# Nanobody mutations at a proline-bearing loop of a BrnT toxin

A proline in a surface loop is the landmark of this site on the BrnT family toxin from Planktothricoides. Beside it run strands that present a mix of hydrophobic, polar and acidic side chains. The binder is a 114-residue nanobody.

Target sequence: MQLRFEWHEEKAENNLKKHGISFEEAKTVFNDPLSITIADSQHSDNEDRYIDIGRSSQGQLLVVVYTERQANIRIISCRKATKTERKIYEQS

Starting nanobody: QVQLQESGGGLVQAGGSLRLSCAASGSLSDYHRAGWYRQAPGKQREFVAISKRFATYYAGSVKGRFTISRDNAKNTVYLQMNSLEPEDTAVYYCNVQKGNKNYWGQGTQVTVSA

Predicted starting complex, target first:
């Protein structure tokens, strides 16, 4: 079964302005078999949110925040990984 | 502390099948990633199959022949290996991710004779 992605286009535009990362690139992190998934406890009160740290198709190490909606992955935000997050990914 | 115990390795002729098992301590539903890696003598360790919440991933050399699965009730990860080739000979390692930490088993030897 292929992954299905969704997002609000206004959020994608704002994320591109703020972080320089498109959601089209962010979704490619889910093709990284070595990505790390962490539950996002700060935002889990209404629906489960997750954080993936992984490499995009362009080779960047990204942090992607998302939820699961039915059979879809809803991307909420994406940014480049920090130095600390890169070490976590590399040590995994 | 997570403990992993692999089993099911052994000697098999080319074309044969084996099923590896990896029993995990604690609840397997807490692990965001579970998978199998292998290392042949003189080679780098490579991923074989990885199971995540949304998808499974296979190395190209095993796609179509190997299947990863989980049994959360038994806290066990399986690797069904069909159509084995001598090139599949390696020590196979179980791996799980919980939080930001990875845990590894001790490995089980798989040997495929021509």
């Amino acid at each position: 079964m292929q992954l299905r992605f969704e997002w609000h286009e206004e959020k994608a535009e704002n994320n591109l302005k703020k972080h320089g990362i498109s959601f089209e690139e962010a979704k490619t992190v889910f093709n990284d078999p070595l990505s790390i998934t962490i539950a996002d406890s700060q935002h889990s009160d209404n629906e489960d949110r997750y954080i993936d740290i992984g490499r995009s198709s362009q080779g960047q190490l990204l942090v992607v925040v998302y939820t699961e909606r039915q059979a879809n992955i809803r991307i909420i935000s994406c940014r480049k990984a920090t130095k600390t997050e890169r070490k976590i990914y590399e040590q995994s | 502390q997570v403990q992993l115990q692999e089993s099911g390795g052994g000697l098999v002729q080319a074309g044969g099948s084996l099923r590896l098992s990896c029993a995990a301590s604690g609840s397997l539903s807490d692990y965001h990633r579970a998978g199998w890696y292998r290392q042949a003598p003189g080679k780098q360790r490579e991923f074989v199959a990885i199971s995540k919440r949304f998808a499974t991933y296979y190395a190209g050399s095993v796609k179509g022949r190997f299947t990863i699965s989980r049994d959360n009730a038994k806290n066990t990860v399986y690797l069904q290996m069909n159509s084995l080739e001598p090139e599949d000979t390696a020590v196979y390692y179980c791996n799980v991710q919980k939080g930001n930490k990875n845990y590894w088993g001790q490995g089980t030897q798989v040997t495929v004779s021509a």

All structures and changes in binding described here are computed, and none has been measured. Residues are numbered sequentially along each chain, without an antibody numbering scheme. Each trial builds on the best design so far and is compared with it.

## 1. Asparagine in place of Tyr57

It seems from the prediction that asparagine in place of Tyr57, in CDR2, weakens binding. The tyrosine lies against the target's Asn31 and Pro33 and hydrogen-bonds to the backbone of its Phe30. The variant has no reliable pose, but a small amide plausibly cannot cover the proline as a ring does. Tyr57 stays.

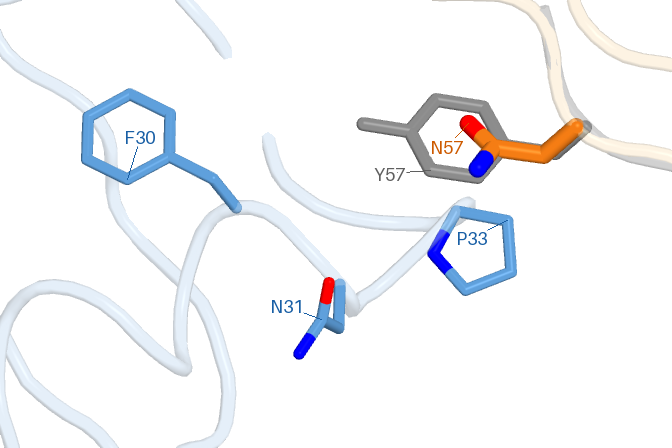
Asparagine (orange) in place of Tyr57 (gray), laid onto the earlier pose, with target Phe30, Asn31 and Pro33 (blue). Throughout, dashed lines are the polar contacts of just the one model drawn; a bond that most other predictions lack is treated as absent in the text.

## 2. Valine in place of Ala34, phenylalanine in place of Tyr57

Consider valine in place of Ala34, in CDR1, together with phenylalanine in place of Tyr57. The pair is predicted to help binding. Neither residue at binder position 34 steadily touches the target. Phe57 still rests on target Asn31 and Pro33 without the hydrogen bond to Phe30, suggesting that bond is dispensable. This trial cannot divide the credit, and both mutations carry forward.

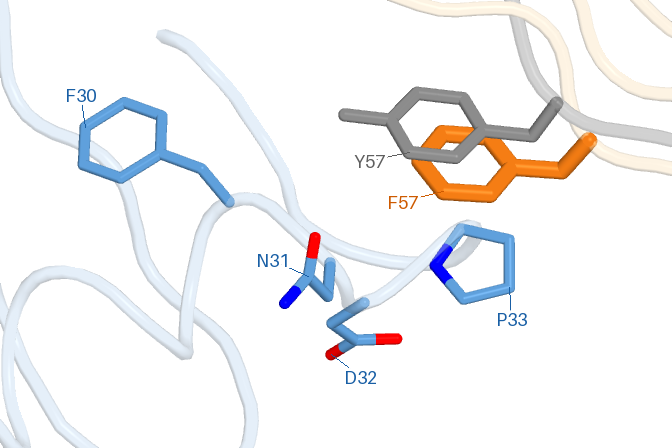
Phenylalanine in place of Tyr57, with target Phe30, Asn31, Asp32 and Pro33.

## 3. Phenylalanine in place of Arg33

With phenylalanine in place of Arg33, in CDR1, predicted binding is much weaker. The arginine donates a hydrogen bond to the backbone of target Leu34. A rigid, nonpolar ring may suit that polar edge poorly, though the variant's placement is too uncertain to tell. The mutation is dropped.

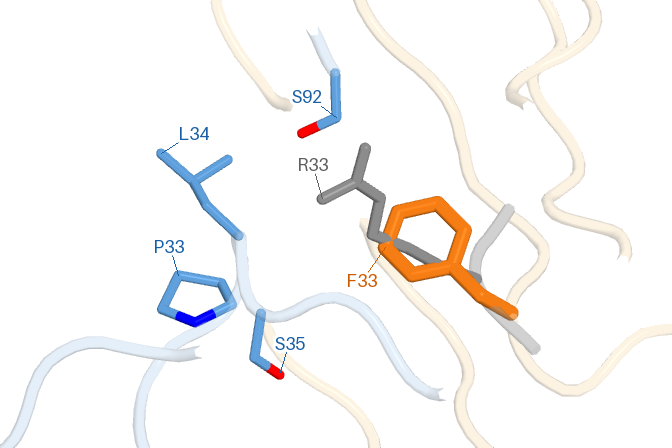
Phenylalanine in place of Arg33, with target Pro33, Leu34, Ser35 and Ser92.

## 4. Tyrosine in place of Phe54

With tyrosine in place of Phe54, in CDR2, computed binding comes out stronger. The phenylalanine sits among target Leu3, Phe30, Tyr66, Glu68 and Ile73. Tyrosine keeps Leu3 and Phe30, gives up the others and hydrogen-bonds to target Asp52. This partly polar hollow appears to favor a ring with a polar tip. Tyr54 carries forward.

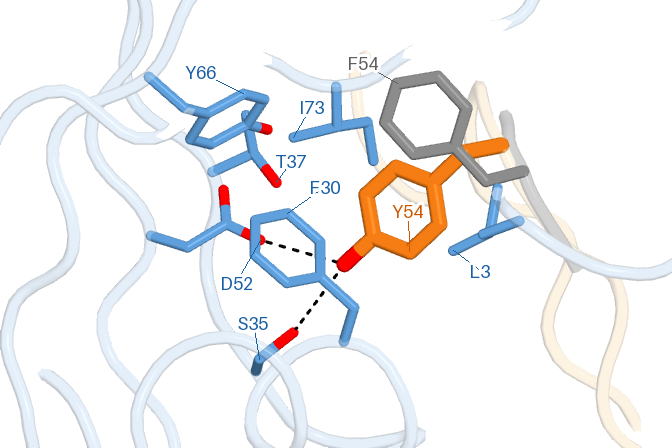
Tyrosine in place of Phe54, with target residues including Leu3, Phe30, Asp52 and Tyr66.

## 5. Glutamate in place of Gln97

With glutamate in place of Gln97, in CDR3, the modelled grip neither tightens nor loosens appreciably. Both residues touch target Ile36, but glutamate lacks the amide donor and loses the bond to the target's Thr37 backbone. Other changes may offset one another: binder His32 gains a bond to target Asp40, for example, while binder Tyr54 loses its bond to Asp52. Gln97 stays.

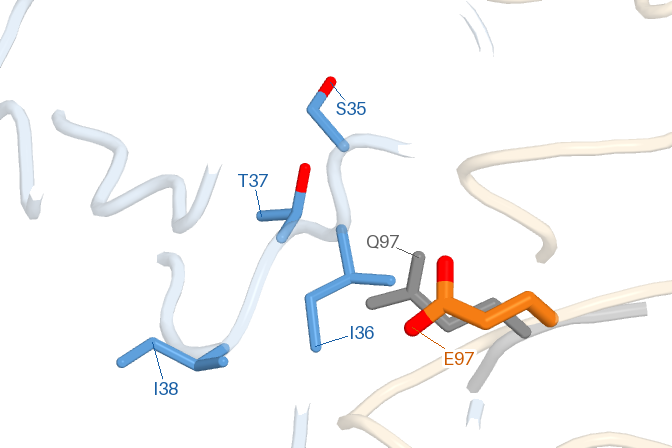
Glutamate in place of Gln97, with target Ser35, Ile36, Thr37 and Ile38.

## 6. Glutamine in place of Arg33

Glutamine in place of Arg33 is predicted to be strongly affinity-enhancing. Local contacts do not explain this: arginine bonds to the backbone of target Leu34 and Ser35, whereas glutamine only grazes Ser35.

The smaller, neutral side chain may let its neighbors settle differently. Binder His32, Lys52 and Arg53 gain hydrogen bonds to target Asp40, the Pro33 backbone and Thr37, respectively. Meanwhile binder Ile50 leaves target Pro33, and the bonds from binder Arg53 and Tyr54 to target Tyr50 and Asp52 disappear. Gln33 carries forward.

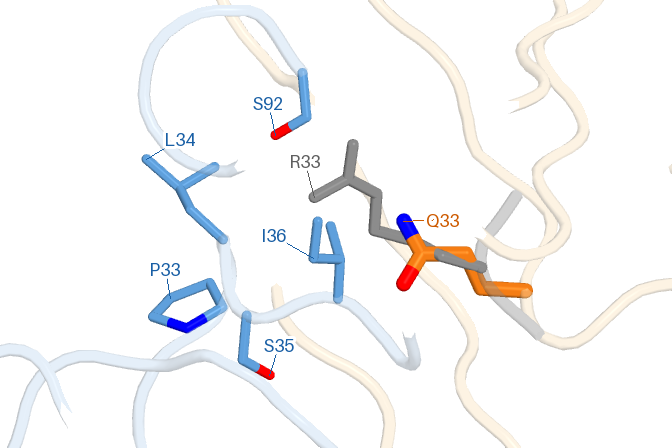
Glutamine in place of Arg33, with target residues including Leu34, Ser35 and Ile36.

## 7. Tyrosine in place of Arg53

Tyrosine in place of Arg53, in CDR2, seems in the model to bind far less strongly than the best design so far. The arginine forms a salt bridge with target Glu68, hydrogen-bonds to Thr37 and Tyr66, and lies along Tyr50. No dependable pose emerges for tyrosine, which has neither the charge nor the multiple donors. Arg53 stays.

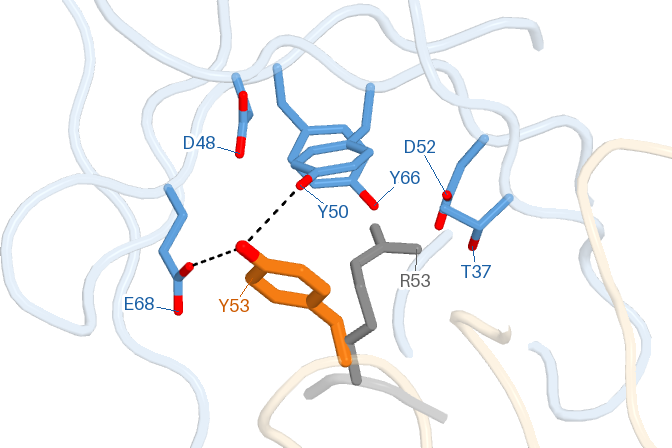
Tyrosine in place of Arg53, with target Thr37, Tyr50, Tyr66 and Glu68 among those drawn.

## 8. Tryptophan in place of Tyr54

Consider tryptophan in place of Tyr54. It is predicted to hurt binding. Both rings touch target Leu3 and Phe30, but the tyrosine's hydrogen bond, now to target Ser35, gives way to one with the Phe30 backbone. Framework residue Phe47 of the binder also loses target Leu34, so the larger ring may shift the fit. Tyr54 stays.

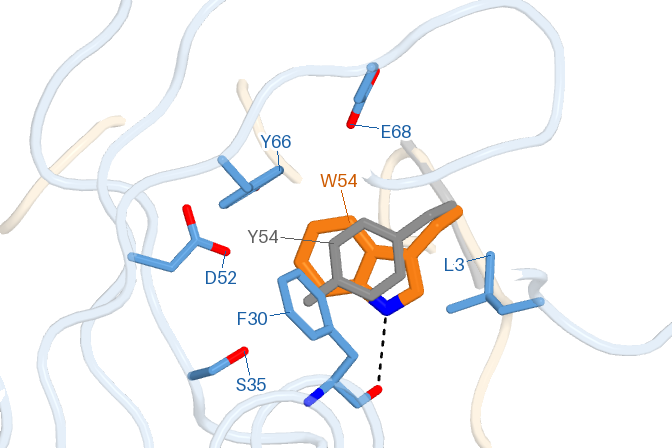
Tryptophan in place of Tyr54, with target residues including Leu3, Phe30 and Ser35.

## 9. Phenylalanine in place of His32 and Tyr54

With phenylalanine in place of both His32, in CDR1, and Tyr54, expected binding is much weaker. Binder Phe32 spreads over target Thr37, Ile38, Ala39 and Tyr50 but cannot make histidine's hydrogen bonds to the Thr37 backbone and Asp40. Binder Phe54 likewise loses the bond to target Ser35. Added packing apparently fails to replace these polar contacts, although each mutation's share is unknown. Both are dropped.

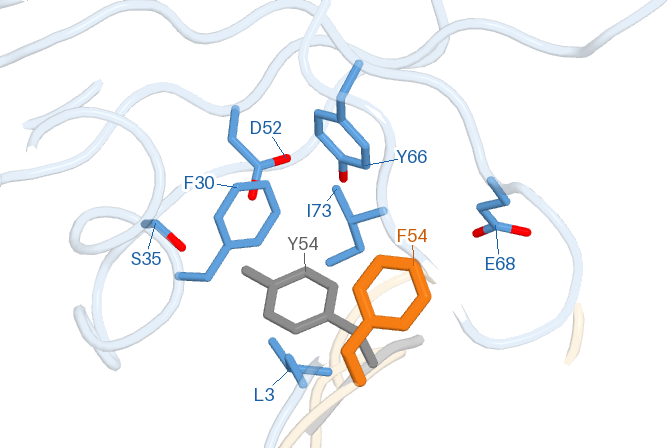
Phenylalanine in place of Tyr54, with target residues including Leu3, Ser35, Tyr66 and Ile73.

## 10. Tyrosine in place of Phe57

With tyrosine in place of Phe57, predicted binding comes out weaker. The hydroxyl regains its bond to the target's Phe30 backbone, but the ring keeps only Pro33 and loses Asn31 and Asp32. Binder Tyr54 also loses its bond to target Ser35. This isolates one mutation from trial 2 and supports phenylalanine in the present background, so Phe57 stays.

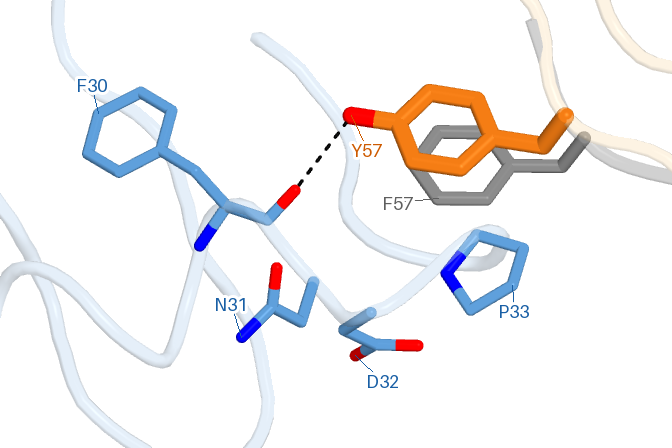
Tyrosine in place of Phe57, with target Phe30, Asn31, Asp32 and Pro33.

## 11. Arginine in place of Lys52

With arginine in place of Lys52, in CDR2, the predicted grip loosens sharply. The lysine rests on target Pro33 and hydrogen-bonds to the Pro33 and Ser35 backbones and the Ser35 side chain. Arginine keeps the charge yet yields no trustworthy pose, perhaps because its broad, flat tip cannot fit where a compact amine does. Lys52 stays.

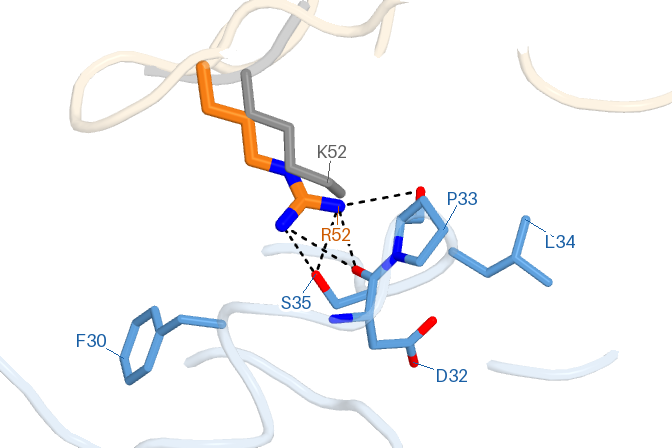
Arginine in place of Lys52, with target residues including Asp32, Pro33 and Ser35.

## 12. Phenylalanine in place of Arg53

Phenylalanine in place of Arg53 is computed to be strongly affinity-lowering. The model cannot place this variant with confidence. A ring could in principle lie on target Tyr50, but it offers nothing to replace arginine's bonds with Glu68, Thr37 and Tyr66. The mutation is dropped.

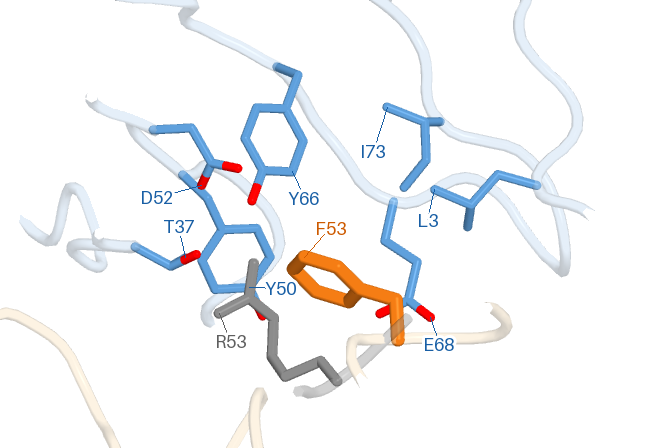
Phenylalanine in place of Arg53, with target residues including Thr37, Tyr50, Tyr66 and Glu68.

## 13. Isoleucine in place of Arg53, aspartate in place of Asn100

It seems that isoleucine in place of Arg53, with aspartate in place of Asn100 in CDR3, greatly weakens predicted binding. Ile53 touches target Tyr50 and Tyr66 but makes no salt bridge or hydrogen bonds. Asp100 rests against target Ile88, which asparagine only brushes. Losing arginine is the likelier cause, though it is not isolated here. Neither mutation is kept.

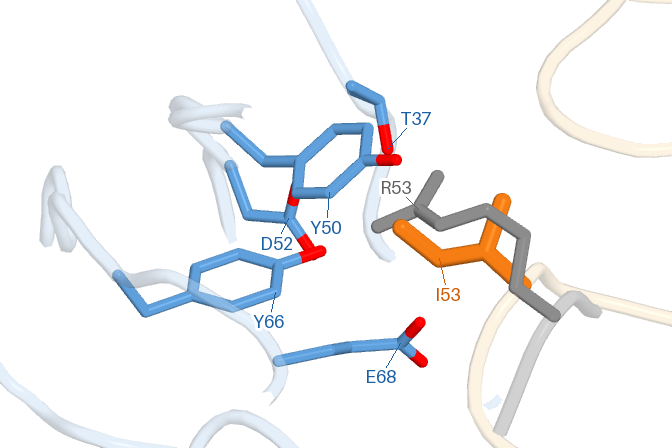
Isoleucine in place of Arg53, with target Thr37, Tyr50, Asp52, Tyr66 and Glu68.

## 14. Serine in place of Arg53, tyrosine in place of Phe57

Consider serine in place of Arg53 together with tyrosine in place of Phe57. The pair is predicted to hurt binding severely. Ser53 hydrogen-bonds to target Glu68 but lacks arginine's charge and other contacts. Tyr57 keeps the loop packing and adds a bond to the target's Phe30 backbone. Tyrosine alone costs less in trial 10, which suggests that serine adds to the loss. Both are dropped.

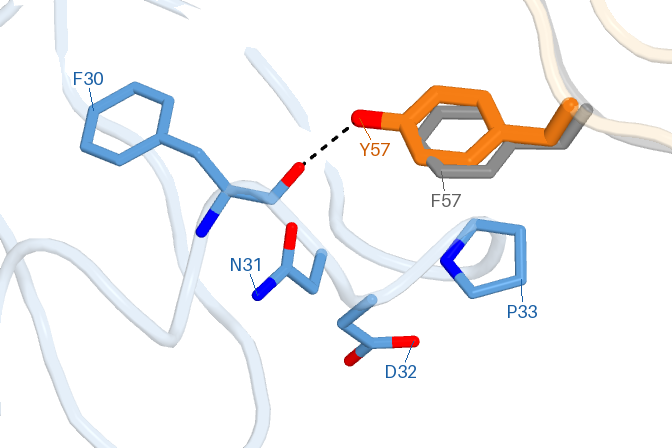
Tyrosine in place of Phe57, with target Phe30, Asn31, Asp32 and Pro33.

## 15. Leucine in place of Arg53 and Lys98

With leucine in place of both Arg53 and Lys98, computed binding is much weaker. Leu53 retains only the contact with target Tyr50, and binder His32 loses its bond to target Asp40. Binder position 98, in CDR3, makes no steady contact either way. The lost polar network is the probable cause, though removing two positive charges could matter too. Neither mutation is kept.

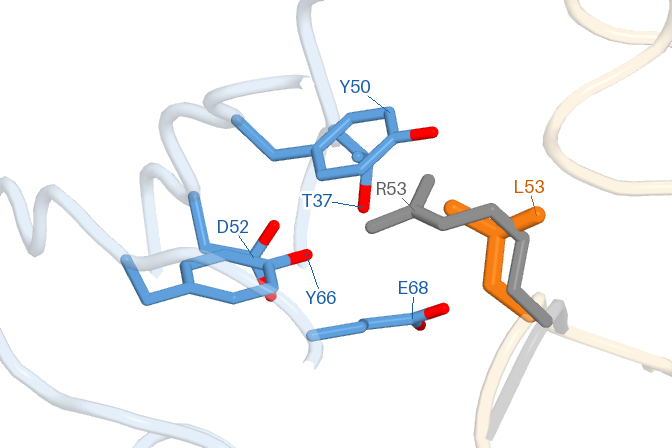
Leucine in place of Arg53, with target Thr37, Tyr50, Asp52, Tyr66 and Glu68.

## 16. Phenylalanine in place of Lys52

With phenylalanine in place of Lys52, modelled binding comes out far weaker. The variant's pose is unresolved, and a ring cannot supply lysine's hydrogen bonds to target Pro33 and Ser35. Taken with the arginine result, this suggests a need for a slender donor. Lys52 stays.

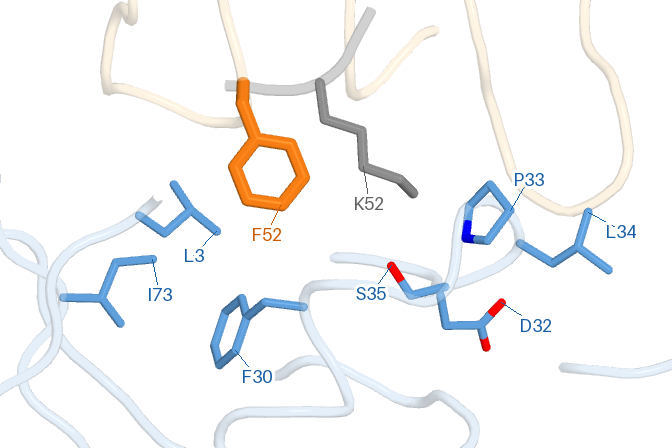
Phenylalanine in place of Lys52, with target residues including Phe30, Pro33, Leu34 and Ser35.

## 17. Serine in place of Tyr54

With serine in place of Tyr54, the predicted grip loosens greatly. Serine keeps a hydroxyl but lacks the ring that lies on target Leu3 and Phe30 and carries that hydroxyl toward Ser35. It probably leaves the hollow unfilled, though there is no reliable pose to confirm this. Tyr54 stays.

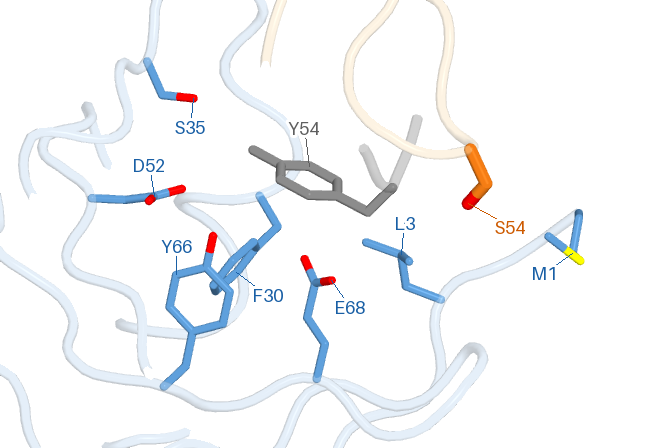
Serine in place of Tyr54, laid onto the earlier pose, with target residues including Leu3, Phe30 and Ser35.

## 18. Serine in place of Phe57

Serine in place of Phe57 is predicted to be strongly affinity-lowering. Phenylalanine covers target Asn31, Asp32 and Pro33, while the serine variant finds no convincing pose. As with asparagine, a small polar residue probably offers the loop too little surface. Phe57 stays.

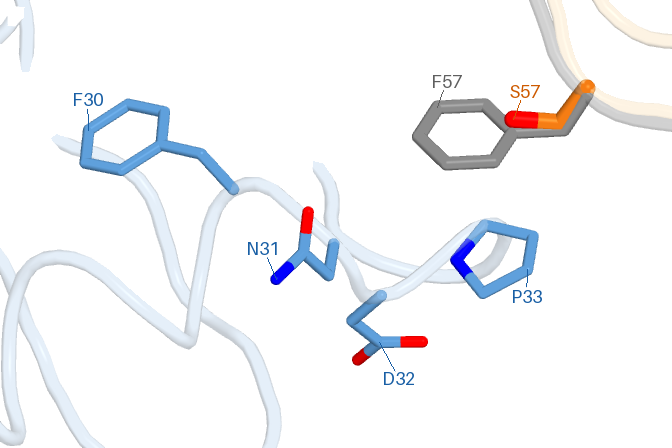
Serine in place of Phe57, laid onto the earlier pose, with target Phe30, Asn31, Asp32 and Pro33.

## 19. Proline in place of Gln33

Proline in place of Gln33 seems, by prediction, to bind far less strongly than the best design so far. Little direct contact is lost, since glutamine only grazes target Ser35. However, binder His32 loses its Thr37 packing and Asp40 bond, and binder Arg53 loses its Thr37 bond. Proline may distort CDR1 in a way that gains elsewhere do not repay. Gln33 stays.

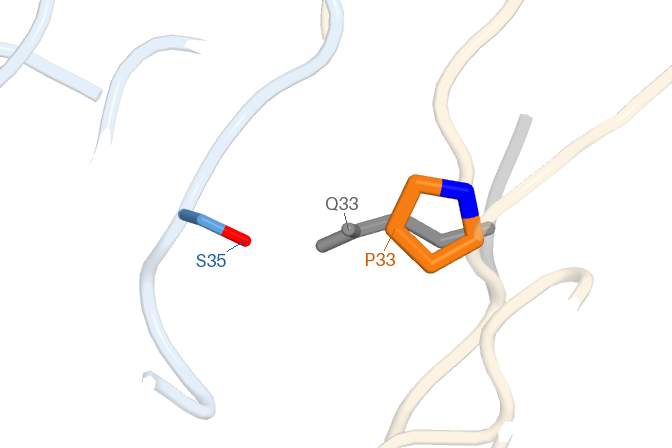
Proline in place of Gln33, with target Ser35.

## What this target wants from a binder

The overall best design comes from trial 6 and carries Gln33, Val34, Tyr54 and Phe57. It is predicted to bind far more strongly than the start, with a confidently modelled interface.

Final nanobody: QVQLQESGGGLVQAGGSLRLSCAASGSLSDYHQVGWYRQAPGKQREFVAISKRYATFYAGSVKGRFTISRDNAKNTVYLQMNSLEPEDTAVYYCNVQKGNKNYWGQGTQVTVSA

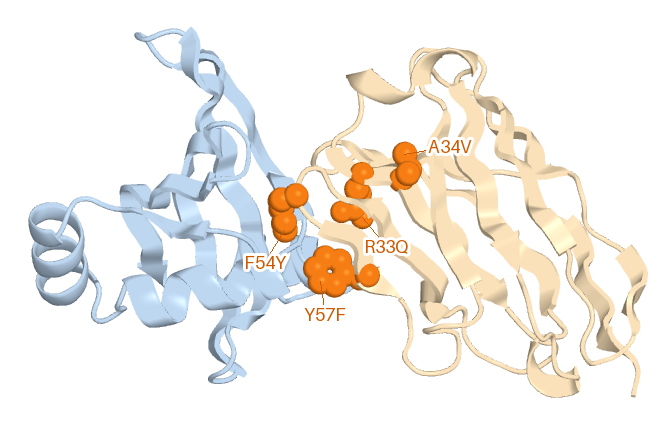
The final complex, with the target pale blue, the binder pale orange and side chains that differ from the start as orange spheres.

The predictions favor an interface carried by CDR2. The binder needs a slender donor, Lys52, at target Pro33 and Ser35, and a charged, multiple donor, Arg53, at target Glu68, Thr37 and Tyr66. Binder position 54 favors tyrosine, with its ring on target Leu3 and Phe30 and its hydroxyl free to find a polar partner. Position 57 favors phenylalanine over the target's proline loop.

In CDR1, the predictions favor neutral, flexible glutamine at position 33 and support keeping His32 for target Thr37 and Asp40, although that histidine is never changed alone. The role of binder Val34 remains unresolved. Binder Phe47 adds packing on target Pro33 and Leu34, Gly99 pairs backbone to backbone with target Thr37, and position 97 accepts glutamine or glutamate beside target Ile36.

The predictions argue against bulkier residues at binder position 52, uncharged ones at 53, tryptophan at 54, small polar residues at 54 or 57, and phenylalanine or proline at 33.